Scientist: The target is Bm11347, from Brugia: MLFFKVQKVCTTIREHILSLDDIHITDLYTTVILTYLKEQPPQVSKALLALREQSLKLPHGKELEKKWIAYVSLLAPTENLFNVALSTYDLNLTLAVAENSQMDPKEYLPLLADFQTQSSPAYQKFKIDIYLGMFRRAIRNLSELDDRWNEAAEIIKRQNLYTEALIVYRGKKTYLACILTILFCKDL

The starting binder is: SISDFFRRLADDSDDIDEIYDRLASIALDILRSPKNGSGSRVSKIIEEVFDLLVQLDVEEARRRRRRR

Predicted starting complex, target first:
């Protein structure tokens, strides 16, 4: 398949650029971003994480981050770059993406603030995943909290995630409760 | 132009893998050349290379359908 050749071109170019010194890497960094966006499938979240990491190394990083986010926004094959950024769980990156968008601050600022006020990293990720509709990932994050089984059970039932729940809860303290919940539900 | 060069390369070869390897080599030569100037110019040239790679992928898909 020719898309394996495209993957090889992406990897070869990116590895070459990243082998240079930091000045040359920064000068060519839009090309590094491009190689992520041209992968099959496109690696939009990796492109965002990579540009964030590079910008934090640099004295003019915030200005470059804005330019690099604009570049991603132009070329990424996604209709919702905000949700892609949010899926990385990096709220500072997500804010930077939102500030470089046409989104209404009255909508995204309260949303991001709500995520930031969660007391546990696992619960924060769970709330993000629920917002994104990523329910399999959501129960995986929630399962890290032993005292949240009842909340997990409601999602498992509502989203019909019984098979996924068996995988996620294997070896957890609440595995027996998970099995019993599945057995008491007539529809598998 | 870069576009004209790649079009001629595709016309001269039946081996799609060879065309991809030549495009990858050309992309690396552009990245290594001091005469290309700024990184933004290099990025624009590399965008054109990726556009050509997509065209080759479409052409290979058409060739597979014809053989069936």
């Amino acid at each position: 398949m020719l898309f394996f050749k495209v993957q090889k071109v992406c990897t070869t170019i990116r590895e070459h650029i990243l082998s240079l010194d930091d000045i040359h890497i920064t000068d060519l960094y839009t090309t590094v971003i491009l190689t992520y966006l041209k992968e099959q499938p496109p690696q939009v979240s990796k492109a965002l994480l990579a540009l964030r990491e590079q910008s934090l190394k640099l004295p003019h990083g915030k200005e470059l981050e804005k330019k690099w986010i604009a570049y991603v926004s132009l070329l990424a094959p996604t209709e919702n770059l905000f949700n892609v950024a949010l899926s990385t769980y990096d709220l500072n990156l997500t804010l930077a993406v939102a500030e470089n968008s046409q989104m209404d601050p009255k909508e995204y600022l309260p949303l991001l603030a709500d995520f930031q006020t969660q007391s546990s990293p696992a619960y924060q990720k769970f709330k993000i995943d629920i917002y994104l509709g990523m329910f399999r990932r959501a129960i995986r994050n929630l399962s890290e909290l032993d005292d949240r089984w009842n909340e997990a059970a409601e999602i498992i039932k509502r989203q019909n995630l019984y098979t996924e729940a068996l995988i996620v809860y294997r070896g957890k303290k609440t595995y027996l409760a998970c099995i019993l919940t599945i057995l008491f539900c007539k529809d598998l | 132009s870069i576009s004209d060069f790649f079009r001629r390369l595709a016309d001269d070869s039946d081996d799609i893998d060879e065309i991809y390897d030549r495009l990858a080599s050309i992309a690396l030569d552009i990245l290594r050349s001091p005469k290309n100037g700024s990184g933004s110019r290099v990025s624009k040239i590399i965008e054109e290379v990726f556009d050509l790679l997509v065209q080759l992928d479409v052409e290979e898909a058409r060739r597979r359908r014809r053989r069936r």

All structures and outcomes here are computed, with no experimental check.

Judge the I16F+E47M mutant of the binder: does predicted binding drop?

Colleague: No, it holds steady. On helix 2, F16 loses isoleucine's contact with target L2. On helix 3, M47 keeps target L34 and trades a hydrogen bond to Y71 for packing against L75. Neither substitution is kept.

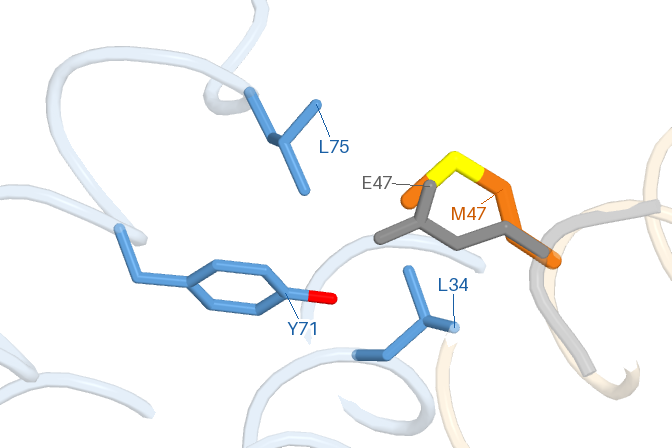
E47M beside target L34, Y71 and L75, with the old side chain gray, the new one orange and target residues blue. Here and below, any dashes link polar atoms that lie close in one sampled model; some don't hold up in repeat predictions, and the text doesn't count them.

Scientist: In what direction, if any, would L56Y move binding?

Colleague: Downward, in the prediction. L56, on helix 3, only grazes target L2, and the mutant has no reliable pose. That faint contact doesn't explain the loss. We keep leucine.

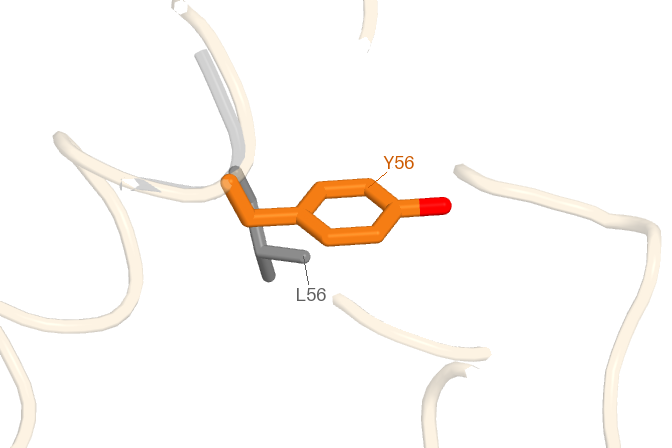
L56Y, with no target residue near enough to draw.

Scientist: Up, down or flat: how does Y20F affect predicted binding?

Colleague: Flat. Without its hydroxyl, the ring still lies against target L2, K5 and V6 and adds V9, while a few contacts elsewhere fade. The hydroxyl seems dispensable, but the starting design stays.

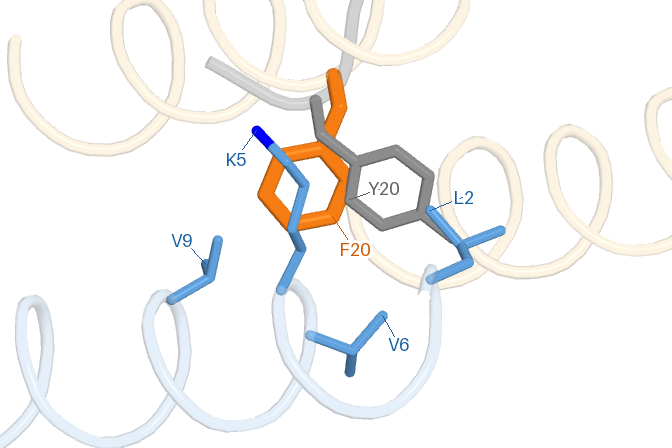
Y20F with target L2, K5, V6 and V9.

Scientist: Does I46V make the association less stable?

Colleague: Yes, it is predicted to, and no dependable pose emerges. I46, on helix 3, rests against target T31 and L34. Valine is one carbon smaller and probably underfills that space, so isoleucine stays.

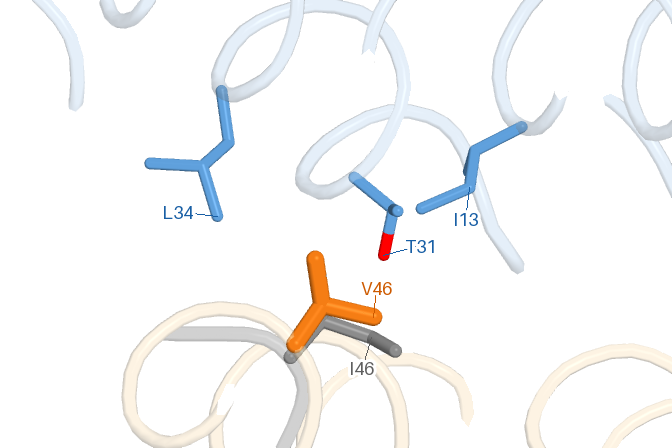
I46V with target I13, T31 and L34.

Scientist: What consequence does Y20Q+D21S have?

Colleague: Predicted binding weakens and the pose becomes uncertain. The pair removes both the ring covering target L2, K5 and V6 and the salt bridge from binder D21 to target K5. Either loss could be responsible, and both substitutions are dropped.

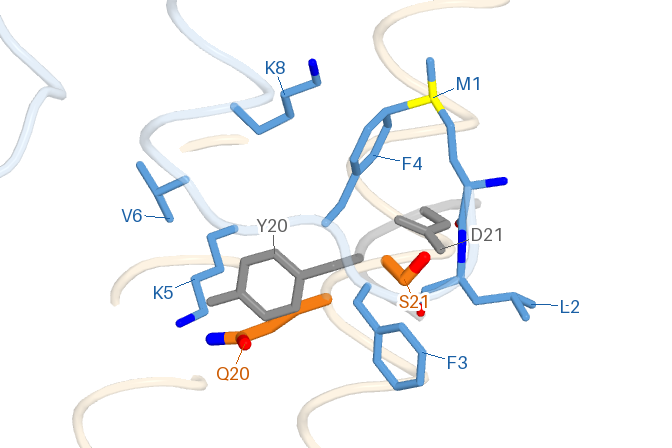
Y20Q+D21S with target residues including L2, K5 and V6.

Scientist: Can F50L be regarded as beneficial for engaging the target?

Colleague: Yes, the prediction improves. Leucine, on helix 3, keeps target C10, L34 and K38 but gives up V9 and I13. Binder D51 gains a salt bridge to target K38, and binder V54 reaches target V6, so the smaller side chain may let the helix settle differently. This becomes the best design so far.

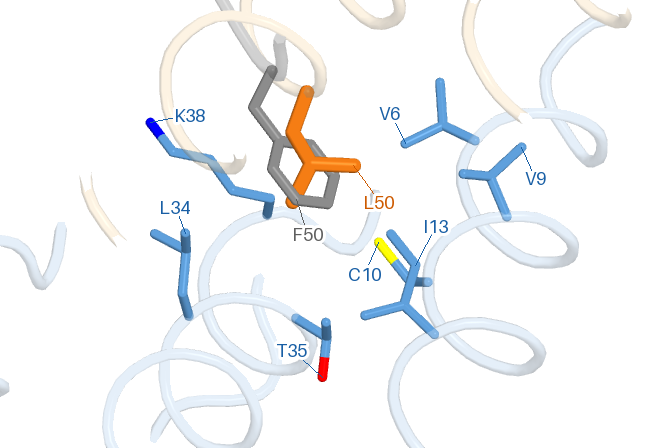
F50L among target residues including C10, L34 and K38.

Scientist: Building on that, judge S43N: does predicted binding drop?

Colleague: No, it climbs. In the best design so far, S43 on helix 3 hydrogen-bonds to target Y71. Asparagine keeps that bond and adds others to target T31 and to T30, including its backbone. A longer side chain that both donates and accepts hydrogen bonds seems to suit this hydroxyl-rich patch. N43 is carried forward.

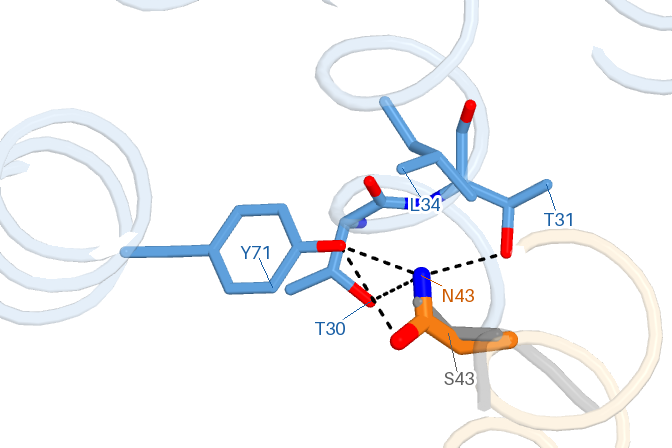
S43N with target T30, T31, L34 and Y71.

Scientist: Which way, if any, would G39P move binding?

Colleague: It stays put in the prediction. Glycine's backbone, on helix 3, hydrogen-bonds to target D27. Proline has no amide hydrogen to donate and leans against D27 instead, apparently an even trade. Glycine remains.

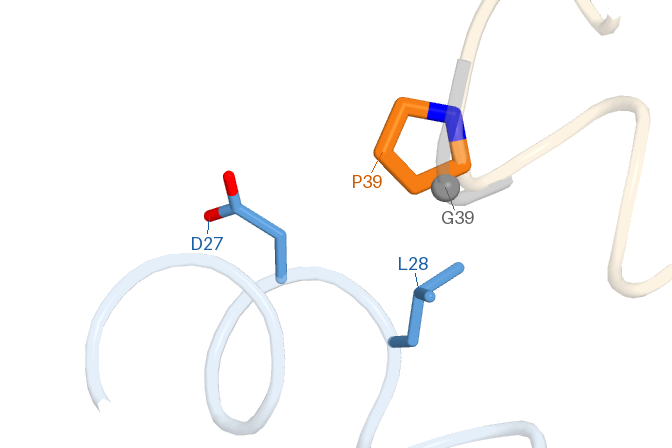
G39P with target D27 and L28.

Scientist: Up, down or flat for I46E+D51S+A61V?

Colleague: Sharply down in the prediction, with no trustworthy pose. I46E puts a charge where isoleucine meets target T31 and L34, and D51S removes the salt bridge to target K38. Binder A61 has no lasting target contact. Burying a charge is a plausible cause, though the effects can't be separated. None is kept.

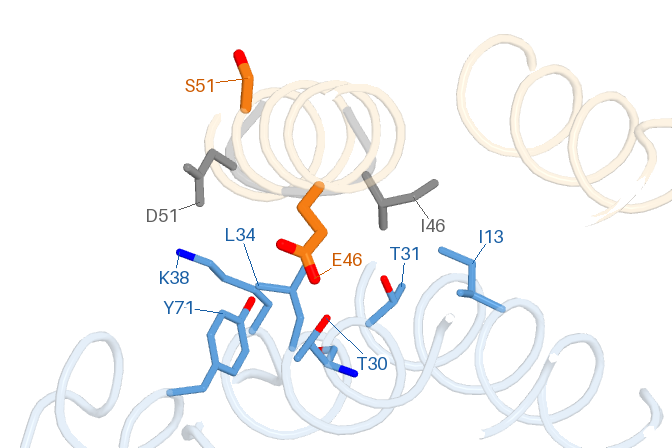
I46E+D51S laid onto the earlier design's pose, with target residues including T31, L34 and K38.

Scientist: Does Y20F+G39P+V54I make the association less stable?

Colleague: No, the modelled association becomes more stable. Y20 now touches only target K5, whereas F20 also covers L2, V6 and V9. P39 again rests on target D27. On helix 3, I54 keeps valine's contacts with target V6 and Q40 and adds K38. Broader nonpolar packing may help. Y20F and G39P were each neutral in earlier designs, but V54I is untested alone, so the credit stays with the set. All three are kept.

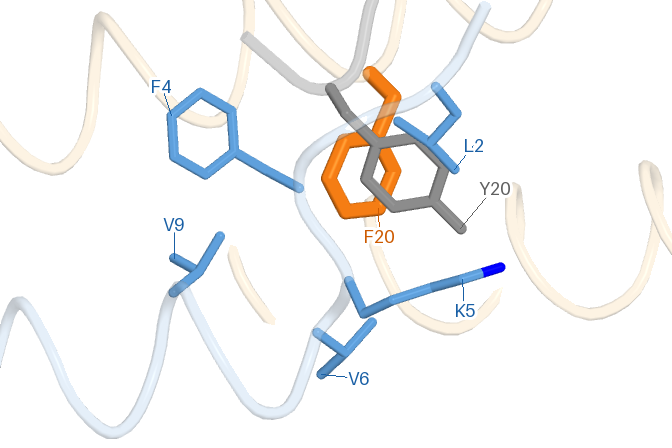
Y20F with target L2, F4, K5, V6 and V9.

Scientist: What does V49I do to binding?

Colleague: Predicted binding is essentially unchanged. Neither side chain at this helix 3 position holds a steady target contact, and the few contacts gained elsewhere bring no clear benefit. Valine stays.

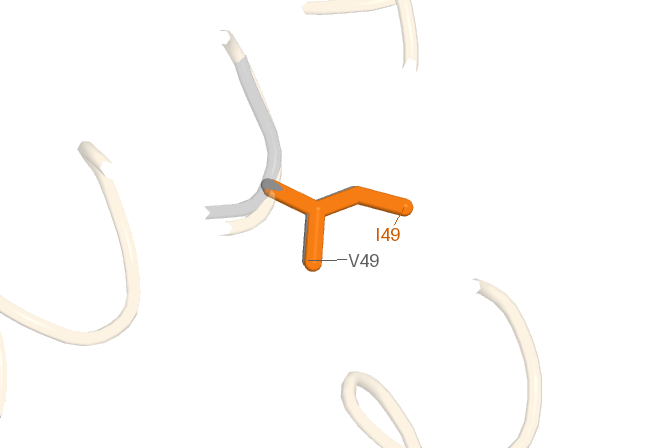
V49I, with no target residue within drawing range.

Scientist: Is D57E beneficial for engaging the target?

Colleague: Yes, according to the prediction. Aspartate, on helix 3, only brushes target V6. Glutamate lies against target F3, K5 and V6 and hydrogen-bonds to the backbone of F4, K5 and V6. The extra methylene probably brings the carboxylate within reach of free amide groups where the target's helix begins. E57 joins the best design so far.

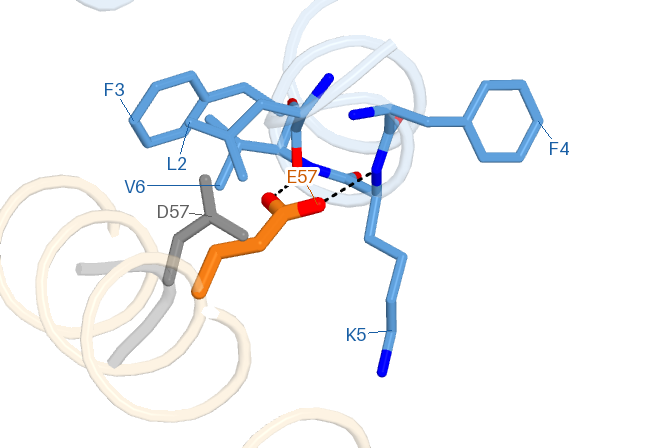
D57E with target L2, F3, F4, K5 and V6.

Scientist: Judge I26E+P34S: does predicted binding drop?

Colleague: No, it rises. Neither position 26, on helix 2, nor position 34, in a loop, steadily touches the target before or after. Elsewhere, binder D21 gains a salt bridge to target K5, binder R32 meets target H16, and binder I46 meets target I13. The effect is presumably indirect and can't be assigned to either substitution. Both are kept.

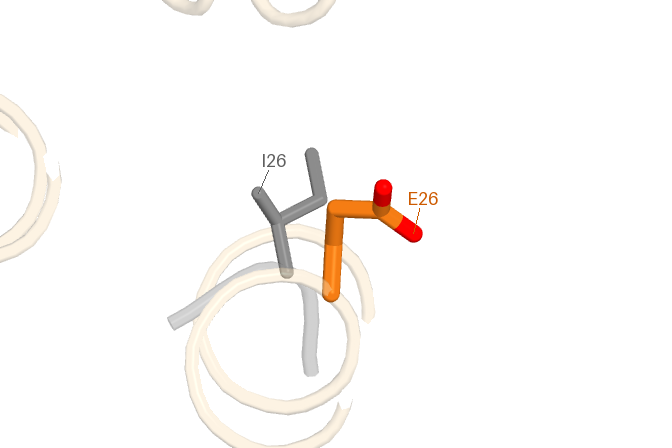
I26E, with no target residue close enough to show.

Scientist: In what direction, if any, would A61M move binding?

Colleague: The prediction hardly moves. Alanine, on helix 3, skims target L2, while methionine packs against L2 and F3. That loop at the target's tip may be too mobile to reward extra contact. Alanine stays.

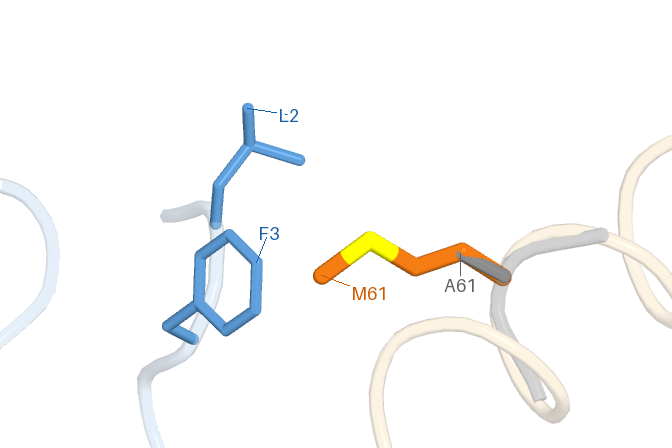
A61M with target L2 and F3.

Scientist: Up, down or flat for A24Y+R32K?

Colleague: Predicted binding goes far down. Both sit on helix 2. A24 only just reaches target V9, whereas tyrosine presses on V9 and T12. Lysine keeps little of arginine's contact with target H16. Binder F20 also loses target V6 and V9, and binder D21 loses its salt bridge. The new ring may wedge the helix away, though R32K could contribute. Both are discarded.

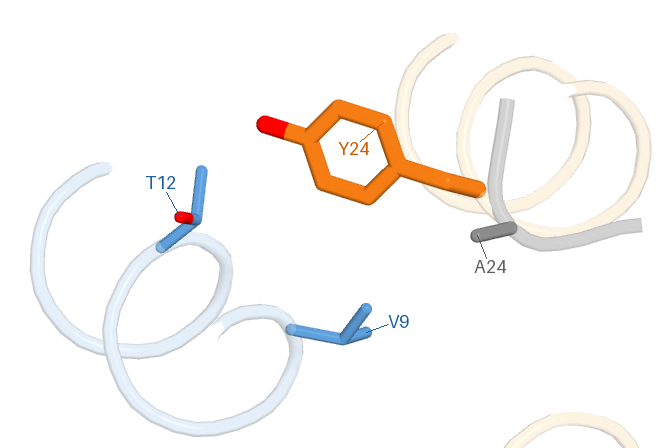
A24Y with target V9 and T12.

Scientist: Does A24V make the association less stable?

Colleague: Yes, much less stable in the prediction. Valine packs against target V9, but binder D21 loses target K5 and binder R32 loses target H16. A new salt bridge from binder E60 to target K5 doesn't compensate. Together with the tyrosine mutant, this suggests little room at position 24, though valine's poorer helix propensity may also matter. Alanine is retained.

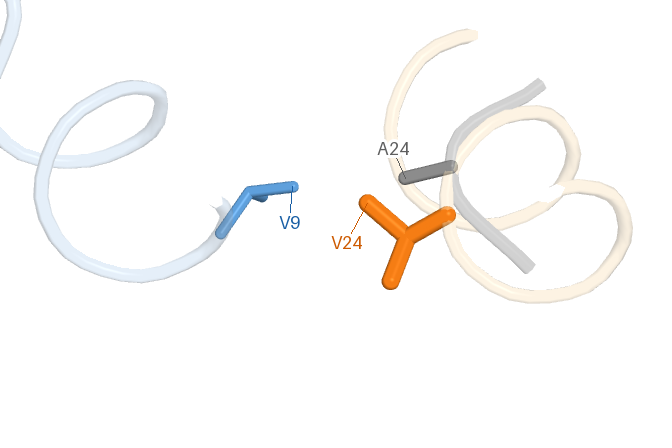
A24V with target V9.

Scientist: What consequence does D17G have?

Colleague: Binding is predicted to weaken. D17, on helix 2, forms a salt bridge with target K5, which glycine scarcely touches. Binder D21 loses its bridge too, although binder E60 gains one. Glycine removes the charge and may also loosen the helix, so aspartate stays.

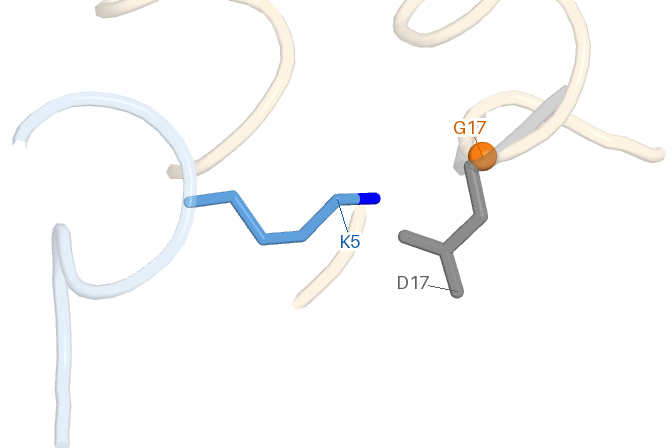
D17G with target K5.

Scientist: Which design is best overall?

Colleague: The one carrying Y20F+I26E+P34S+G39P+S43N+F50L+V54I+D57E. It has a confidently modelled interface and is predicted to bind far better than the starting design.

Its sequence is: SISDFFRRLADDSDDIDEIFDRLASEALDILRSSKNGSPSRVNKIIEEVLDLLIQLEVEEARRRRRRR

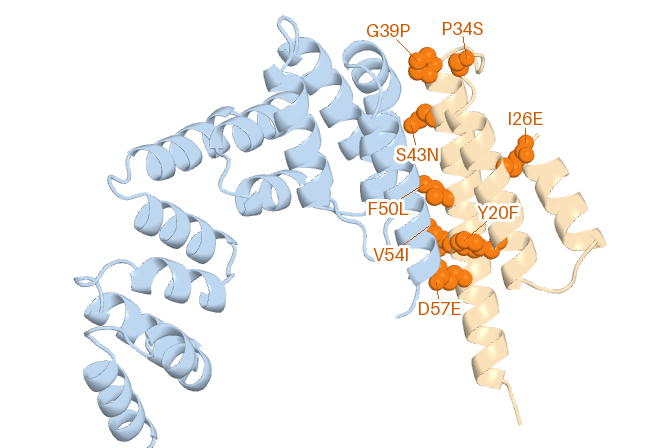
The final complex, with the target pale blue, the binder pale orange and side chains that differ from the start as orange spheres.

Scientist: What does this target want from a binder?

Colleague: The predictions favor two helices with closely fitted nonpolar side chains. On helix 2, an aromatic ring at 20 covers target K5, V6 and V9, while leucines at 28 and 31 meet target I13. On helix 3, isoleucine at 46 sits against target I13, T31 and L34, leucine at 50 against C10 and K38, and isoleucine at 54 against V6.

Around that core, they favor polar groups with the right reach: aspartates at 17 and 21 for target K5, aspartate at 51 for K38, asparagine at 43 for T30, T31 and Y71, and glutamate at 57 for the backbone of F3 through V6.

They disfavor enlarging binder A24, shrinking I46, or placing glycine at 17 or tyrosine at 56. Combinations that put a charge at 46 or strip positions 20 and 21 also fare poorly. Extra contact alone is a weak guide, since added bulk at 61 brings no predicted gain and at 24 a heavy predicted loss.